Biochemist: We have a nanobody against an anti-sigma factor antagonist from Micromonosporaceae.

Target: MAAAHDDMQPITQEPARQLVEVSVTDPLDTSATPRVRALLDDAAALRPADLVVDMTACTYVDATGIGMLLDVHRKVWRDGGRLTLRNLSPKVARTLQLARVDRVLHVTGTAVGPANASS

Starting binder: QVQLVESGGGVVQPGRSLRLSCAASGFIVNIINMGWYRQAPGKQRELVARIFSNGLIKNYADSVKGRFTISRDNSKNTMYLQMNSLKPEDTAVYYCAARELLSDGSYKEHWGQGTQVTVSS

Structure prediction before any mutation:
């Protein structure tokens, strides 16, 4: 328990509510979901006011991934925060819309619209 | 001994951008996160942005979200803060910090000497 005294200096005026950003670099499928869940749990443990999940590098989501995102949403919401998904590919955004989870999961910065043909 | 050296500060007009760099040198073992803090005259030092060792988790003060971006070089020797859409309220001395986990389980914070950022017309 030493050392916390001396060099720690008055870095203290952090608001209780912060923005935490997490980059997801795996597809959200059965094989990768446990790894991504652990990452999001680490971020949620910071009790953010906003937990932003950057999906720029995520090319695919299936029902397992959707379930995991909903579980993380509930966890963050219970602590008073908000889960936001950002930069969805057109394919992923469409998948979330078809599953009707876009009413529950807050989505911003998506490339929805005419761009769903690009690879 | 770990040393952190900031660069990239200066005087700019509102709305402009600056990029701060933090070069780390010396013997570096088990750094768990690095970050940028700032202190304006008469105010307490506050967190601006922090990046964890996995590179995938970053946190930002609410006052800078959407405007500032923290990033790290693959070699882990240099950390950056891209500051866009600067406002007079961003005027402060900006410090680079790194948190080391010591072998006895305690933490040690390493600090740079700071770089001045002034946003005014």
């Amino acid at each position: 328990m030493a050392a916390a005294h001396d060099d720690m200096q008055p870095i203290t005026q952090e608001p209780a509510r912060q923005l935490v950003e997490v980059s997801v670099t795996d597809p959200l499928d059965t094989s990768a979901t446990p790894r991504v869940r652990a990452l999001l749990d680490d971020a949620a443990a910071l009790r953010p006011a906003d937990l932003v999940v950057d999906m720029t590098a995520c090319t695919y989501v299936d029902a397992t991934g959707i379930g995991m995102l909903l579980d993380v949403h509930r966890k963050v919401w219970r602590d008073g925060g908000r889960l936001t998904l950002r930069n969805l590919s057109p394919k992923v955004a469409r998948t979330l819309q078809l599953a009707r989870v876009d009413r529950v999961l807050h989505v911003t910065g998506t490339a929805v619209g005419p761009a769903n043909a690009s690879s | 001994q770990v040393q952190l050296v900031e660069s990239g500060g200066g005087v700019v007009q509102p709305g402009r951008s600056l990029r701060l760099s933090c070069a780390a040198s010396g013997f570096i073992v088990n750094i768990i996160n690095m970050g940028w803090y700032r202190q304006a005259p008469g105010k307490q030092r506050e967190l601006v942005a922090r990046i964890f060792s996995n590179g995938l988790i970053k946190n930002y003060a609410d006052s800078v979200k959407g405007r500032f971006t923290i990033s790290r070089d693959n070699s882990k020797n240099t950390m950056y803060l891209q500051m866009n859409s600067l406002k007079p309220e961003d005027t402060a001395v900006y410090y680079c910090a790194a948190r080391e986990l010591l072998s006895d389980g305690s933490y040690k914070e390493h600090w740079g000497q700071g770089t001045q950022v002034t946003v005014s017309s």

How does it sit, numbering each chain sequentially rather than by antibody convention?

Structural biologist: The structures and binding effects are all computed, not measured, and may be mistaken. CDR2 and the adjoining framework run along a target strand, with binder L56, K58 and Y60 making backbone hydrogen bonds to target S23, E21 and L19, respectively. Binder F52, L56 and I57 lean against a neighbouring helix, and binder K65 forms a salt bridge with target D50.

Biochemist: In the first round, is N59Y favourable for binding? The asparagine hydrogen-bonds to target Q18 and touches V20.

Structural biologist: No, it is predicted to be strongly unfavourable. No reliable pose emerges, perhaps because the ring is too bulky to fit beside the target strand.

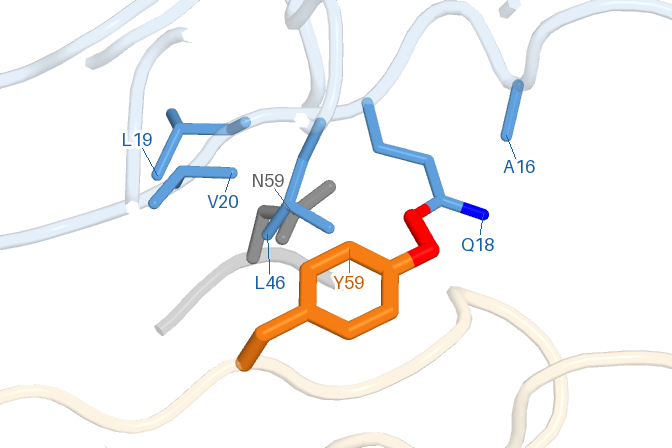
N59Y near target Q18, V20 and L46, with the old side chain gray, the new one orange and target residues blue. In every panel, a dashed line is a polar contact in that particular model; the text counts only contacts that most of the models share.

Biochemist: Binder S106, in CDR3, has no lasting target contact. What's S106F likely to do to binding?

Structural biologist: Likely nothing, by prediction. Phenylalanine finds no steady partner either, so serine stays.

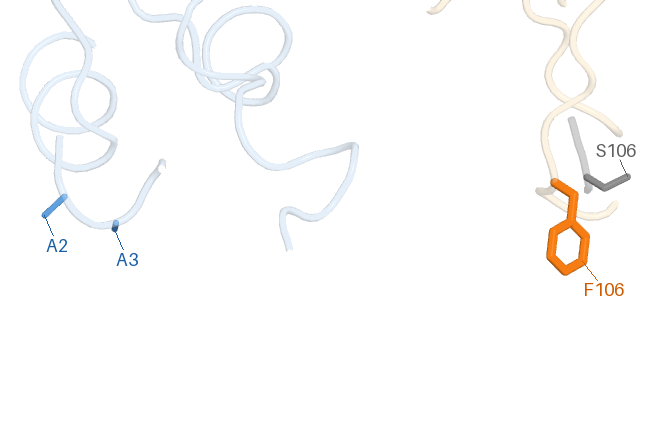
S106F with target A2 and A3.

Biochemist: Binder F52 rests on target L46, and binder L56 on target L39. With F52H and L56V, how would it fare against the best design so far?

Structural biologist: Far worse, the prediction says, and its placement becomes uncertain. Both swaps could weaken hydrophobic packing on the helix, but this round cannot separate them.

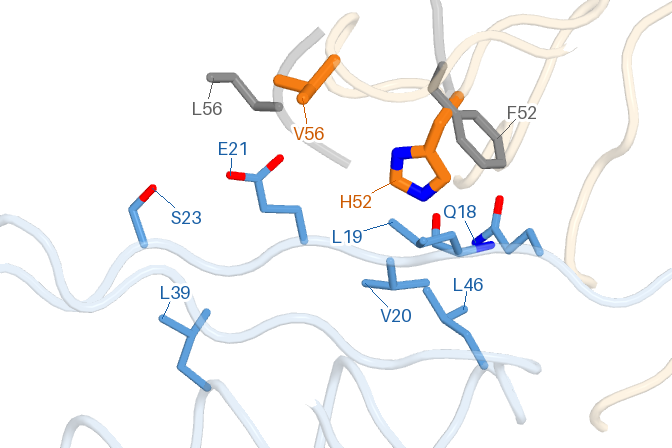
F52H and L56V with target S23, L39 and L46.

Biochemist: Are K58Y and Y107P favourable together? The lysine's backbone pairs with target E21, while binder Y107 has no regular partner.

Structural biologist: No, they are computed to be very unfavourable, with no dependable pose. Losing a positive charge near target E21 might matter, as might proline restricting CDR3.

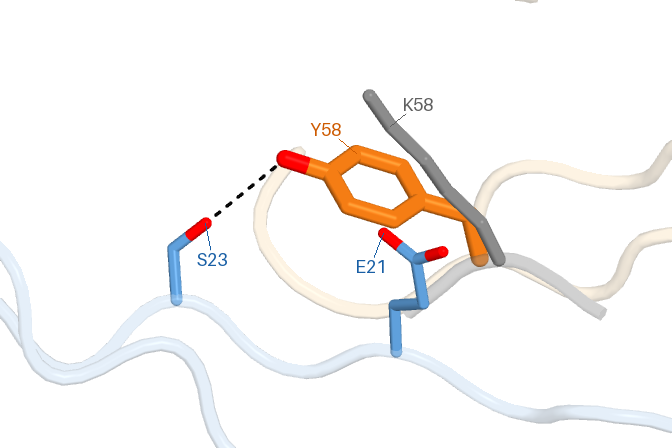
K58Y with target E21 and S23.

Biochemist: What's L56V alone likely to do, given the leucine's contacts with target S23 and L39?

Structural biologist: Likely diminish predicted binding, though less than when paired with F52H, which suggests binder F52 contributes. The pose is unresolved, but valine may be too short to reach target L39.

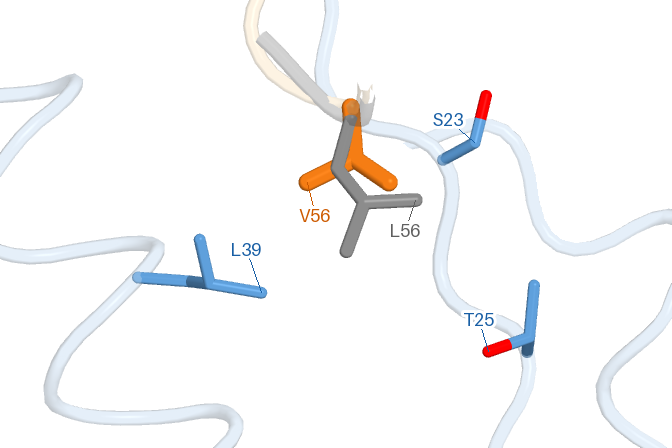
L56V with target S23, T25 and L39.

Biochemist: Were the binder to carry L56W, K58Y and E109N, how would it fare? The old residues' target partners include L39, E21 and M8, respectively.

Structural biologist: Likely far worse than the best design so far. The modelled complex is unreliable. Two large rings might disturb the strand pairing, though no single swap can be blamed.

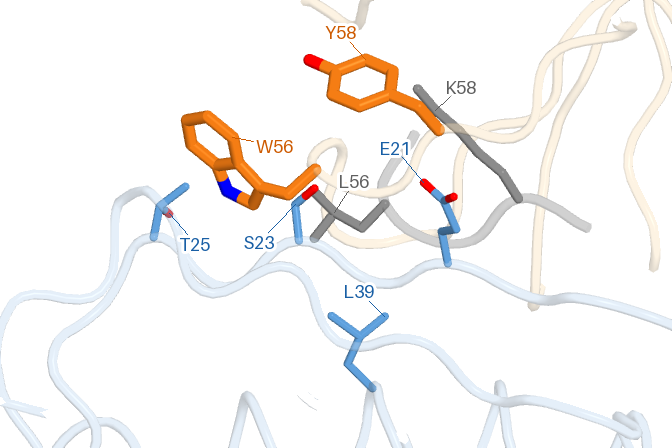
L56W and K58Y with target E21, S23 and L39.

Biochemist: Is I57N with E109M favourable? The isoleucine nestles among target V22, L39, D42 and A43, and the glutamate touches target M8.

Structural biologist: No, the prediction is unfavourable, without a clear pose. I suspect asparagine is too polar for that mostly hydrophobic patch, but E109M may contribute.

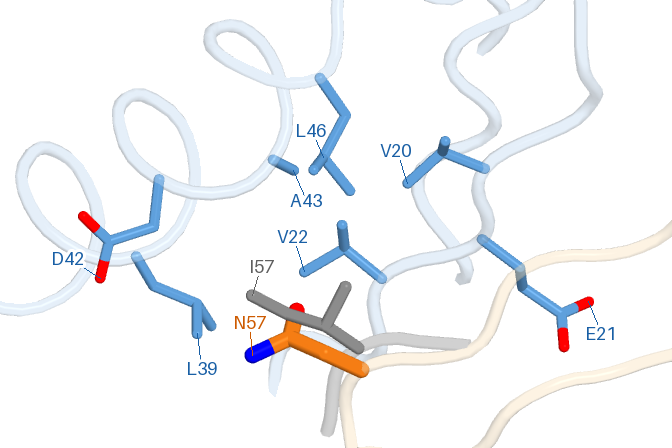
I57N laid onto the earlier design's pose, with target V22, L39, D42 and A43.

Biochemist: What's K58F likely to do, at the position paired with target E21?

Structural biologist: It is expected to diminish binding, and the new contacts are uncertain. Phenylalanine can make the same backbone bonds, so lysine's charge or flexibility probably matters. The starting binder remains the best design so far.

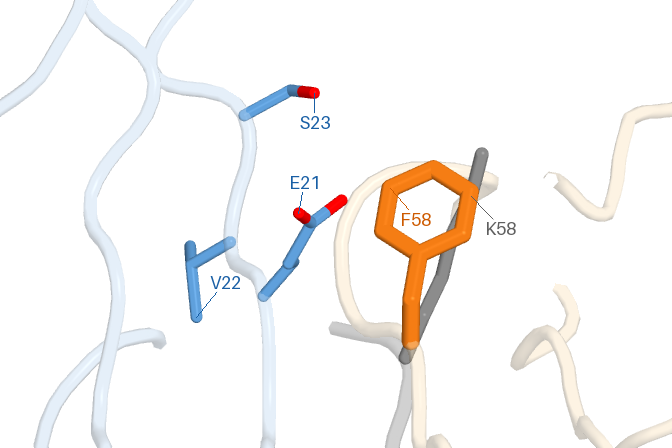
K58F with target E21, V22 and S23.

Biochemist: Neither S106 nor Y107 of the binder holds onto the target. How would it fare with S106R and Y107G?

Structural biologist: Better in the prediction, so both carry forward. The pose shifts, with glycine just grazing target M8 and arginine finding no steady partner. Those contacts explain little, though glycine might let CDR3 bend more comfortably.

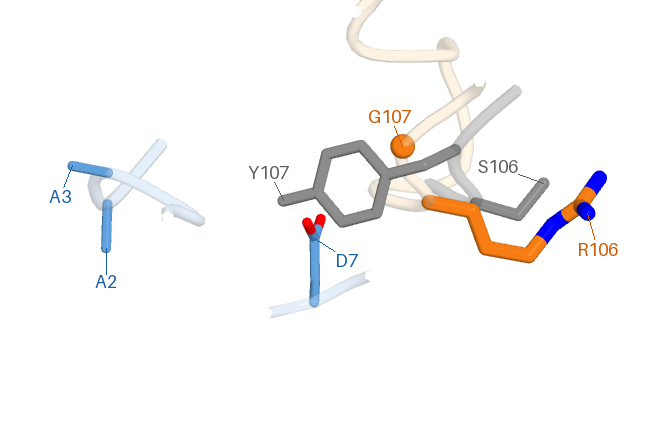
S106R and Y107G with target A2, A3 and D7.

Biochemist: Is adding I28T, R99E and E109Y favourable? Binder R99 and E109 both touch target M8 at this point, while binder I28, in CDR1, has no stable contact.

Structural biologist: Yes, favourable as modelled, and all three are kept. The binder shifts again, and its Y109 lies against target Q9 and P10, while its T28 and E99 have no consistent partners. Aromatic rings often pack well against proline, but the gain belongs to the swaps as a group.

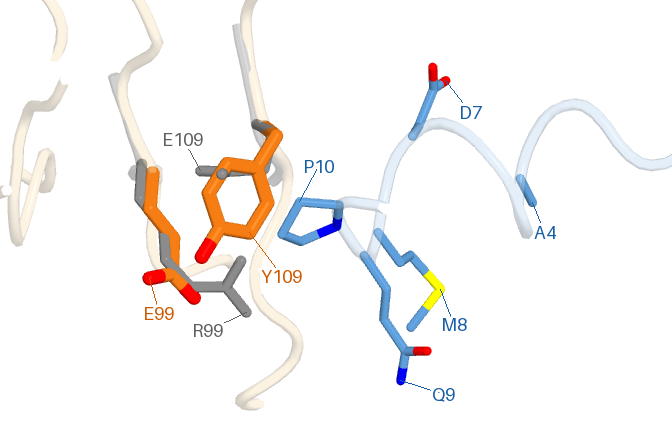
R99E and E109Y with target M8, Q9 and P10.

Biochemist: What are L56S and R106I likely to do? The leucine still meets target S23 and L39, and the arginine remains unengaged.

Structural biologist: Likely diminish binding sharply, with no trustworthy pose predicted. Serine's small polar side chain probably cannot cover target L39, although R106I isn't tested separately.

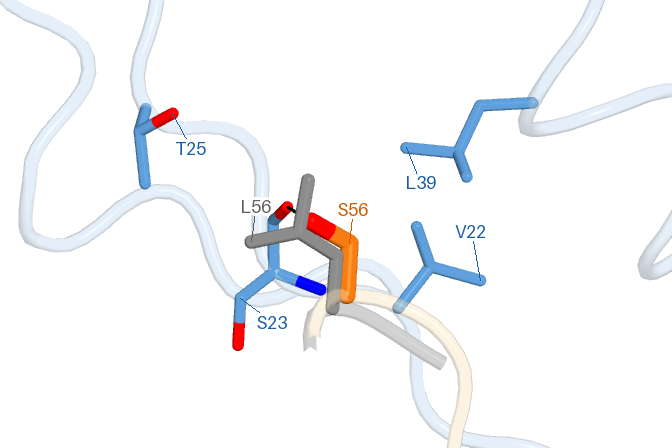
L56S with target S23, T25 and L39.

Biochemist: Binder I57 now sits against target L39, D42 and A43. How would I57S fare against the best design so far?

Structural biologist: Far worse, by computation, and the binder cannot be placed with confidence. This lone swap suggests that the helix needs hydrophobic bulk here.

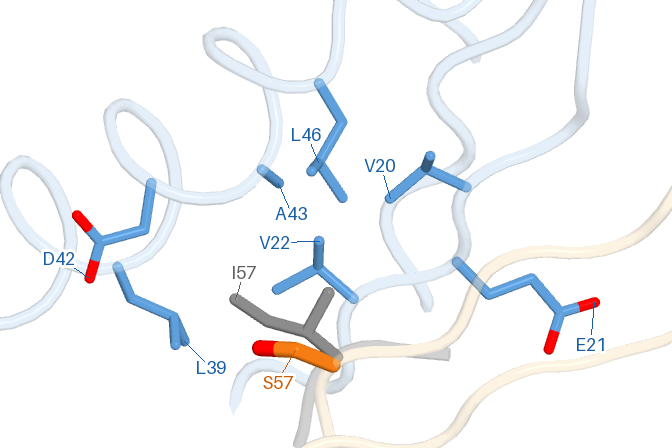
I57S laid onto the earlier design's pose, with target L39, D42 and A43.

Biochemist: Is I32Y favourable? That CDR1 isoleucine makes no persistent target contact.

Structural biologist: Yes, it is predicted to be favourable, and it carries forward. Tyrosine makes none either, but the pose moves: binder N59 gains contact with target L46, and binder Y109 loses target Q9. The effect may be indirect, and the contacts don't establish its cause.

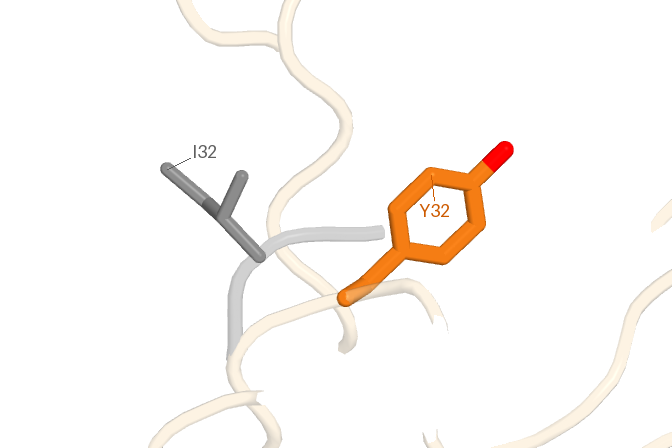
I32Y with the old binder laid onto the new pose and no target residue close enough to draw.

Biochemist: What's L56H likely to do? The leucine retains its backbone bond to target S23 and its contact with L39.

Structural biologist: Likely diminish modelled binding, so leucine stays. Histidine keeps both interactions and adds hydrogen bonds to target S23, so the contacts alone don't explain the loss. Perhaps those bonds fail to repay the cost of taking a polar ring out of water.

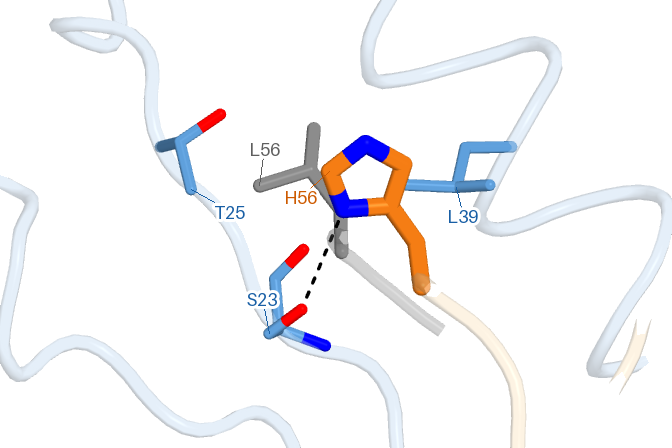
L56H with target S23, T25 and L39.

Biochemist: Were the binder to carry N59V, how would it fare? The asparagine hydrogen-bonds to target Q18 and touches V20 and L46.

Structural biologist: It is expected to beat the best design so far, and is kept. The pose adjusts, and valine rests against target Q18 and V20, giving up the hydrogen bond and the L46 contact. Compact and well suited to strands, valine may fit where tyrosine seems too large.

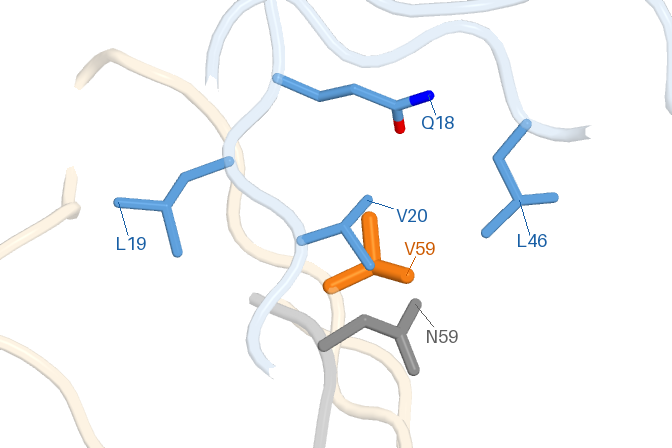
N59V with target Q18, V20 and L46.

Biochemist: Is G107R favourable? The glycine now only brushes target Q9.

Structural biologist: Neutral in the prediction, so glycine stays. Arginine finds no lasting partner. The pose shifts, bringing binder Y37 against target T12, binder Q44 against target I11, and binder R45 into a backbone hydrogen bond with target Q13. Extra contacts need not improve predicted binding.

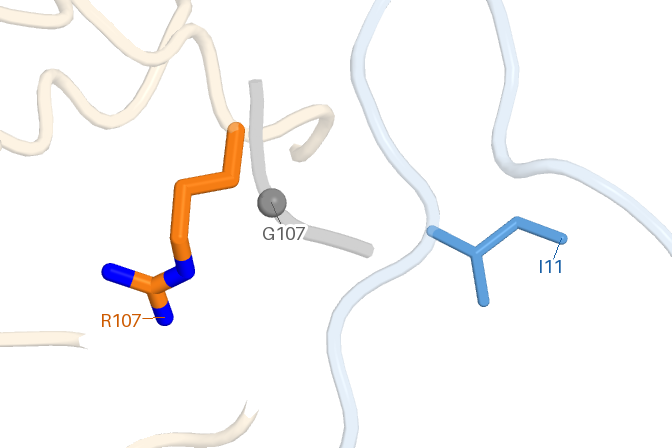
G107R with target I11.

Biochemist: Which design comes out best overall?

Structural biologist: The one carrying I28T, I32Y, N59V, R99E, S106R, Y107G and E109Y. It is predicted to bind far better than the start, with a confidently modelled interface.

Final binder: QVQLVESGGGVVQPGRSLRLSCAASGFTVNIYNMGWYRQAPGKQRELVARIFSNGLIKVYADSVKGRFTISRDNSKNTMYLQMNSLKPEDTAVYYCAAEELLSDGRGKYHWGQGTQVTVSS

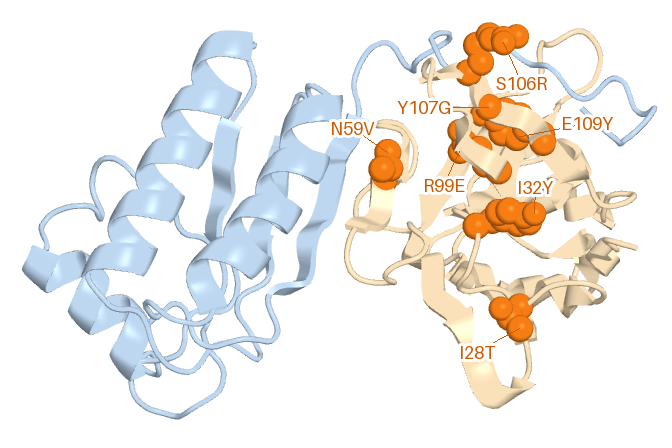
The whole final complex, with the target pale blue, the binder pale orange and side chains that differ from the start as orange spheres.

Biochemist: So what does this target want from a binder?

Structural biologist: The predictions favour backbone pairing with its strand through binder L56, K58 and Y60, alongside hydrophobic packing on its helix through binder F52, L56 and I57. They prefer leucine at binder position 56, isoleucine at 57, lysine at 58 and a compact valine at 59. Binder K65 keeps its salt bridge to target D50, and binder Y109 and W111 rest on target Q9, though none of these three is tested alone.

They disfavour shorter or more polar residues at binder position 56, small polar ones at 57, and aromatic rings at 58 or 59. CDR1 and CDR3 appear to leave more room for change, possibly by adjusting how the binder sits.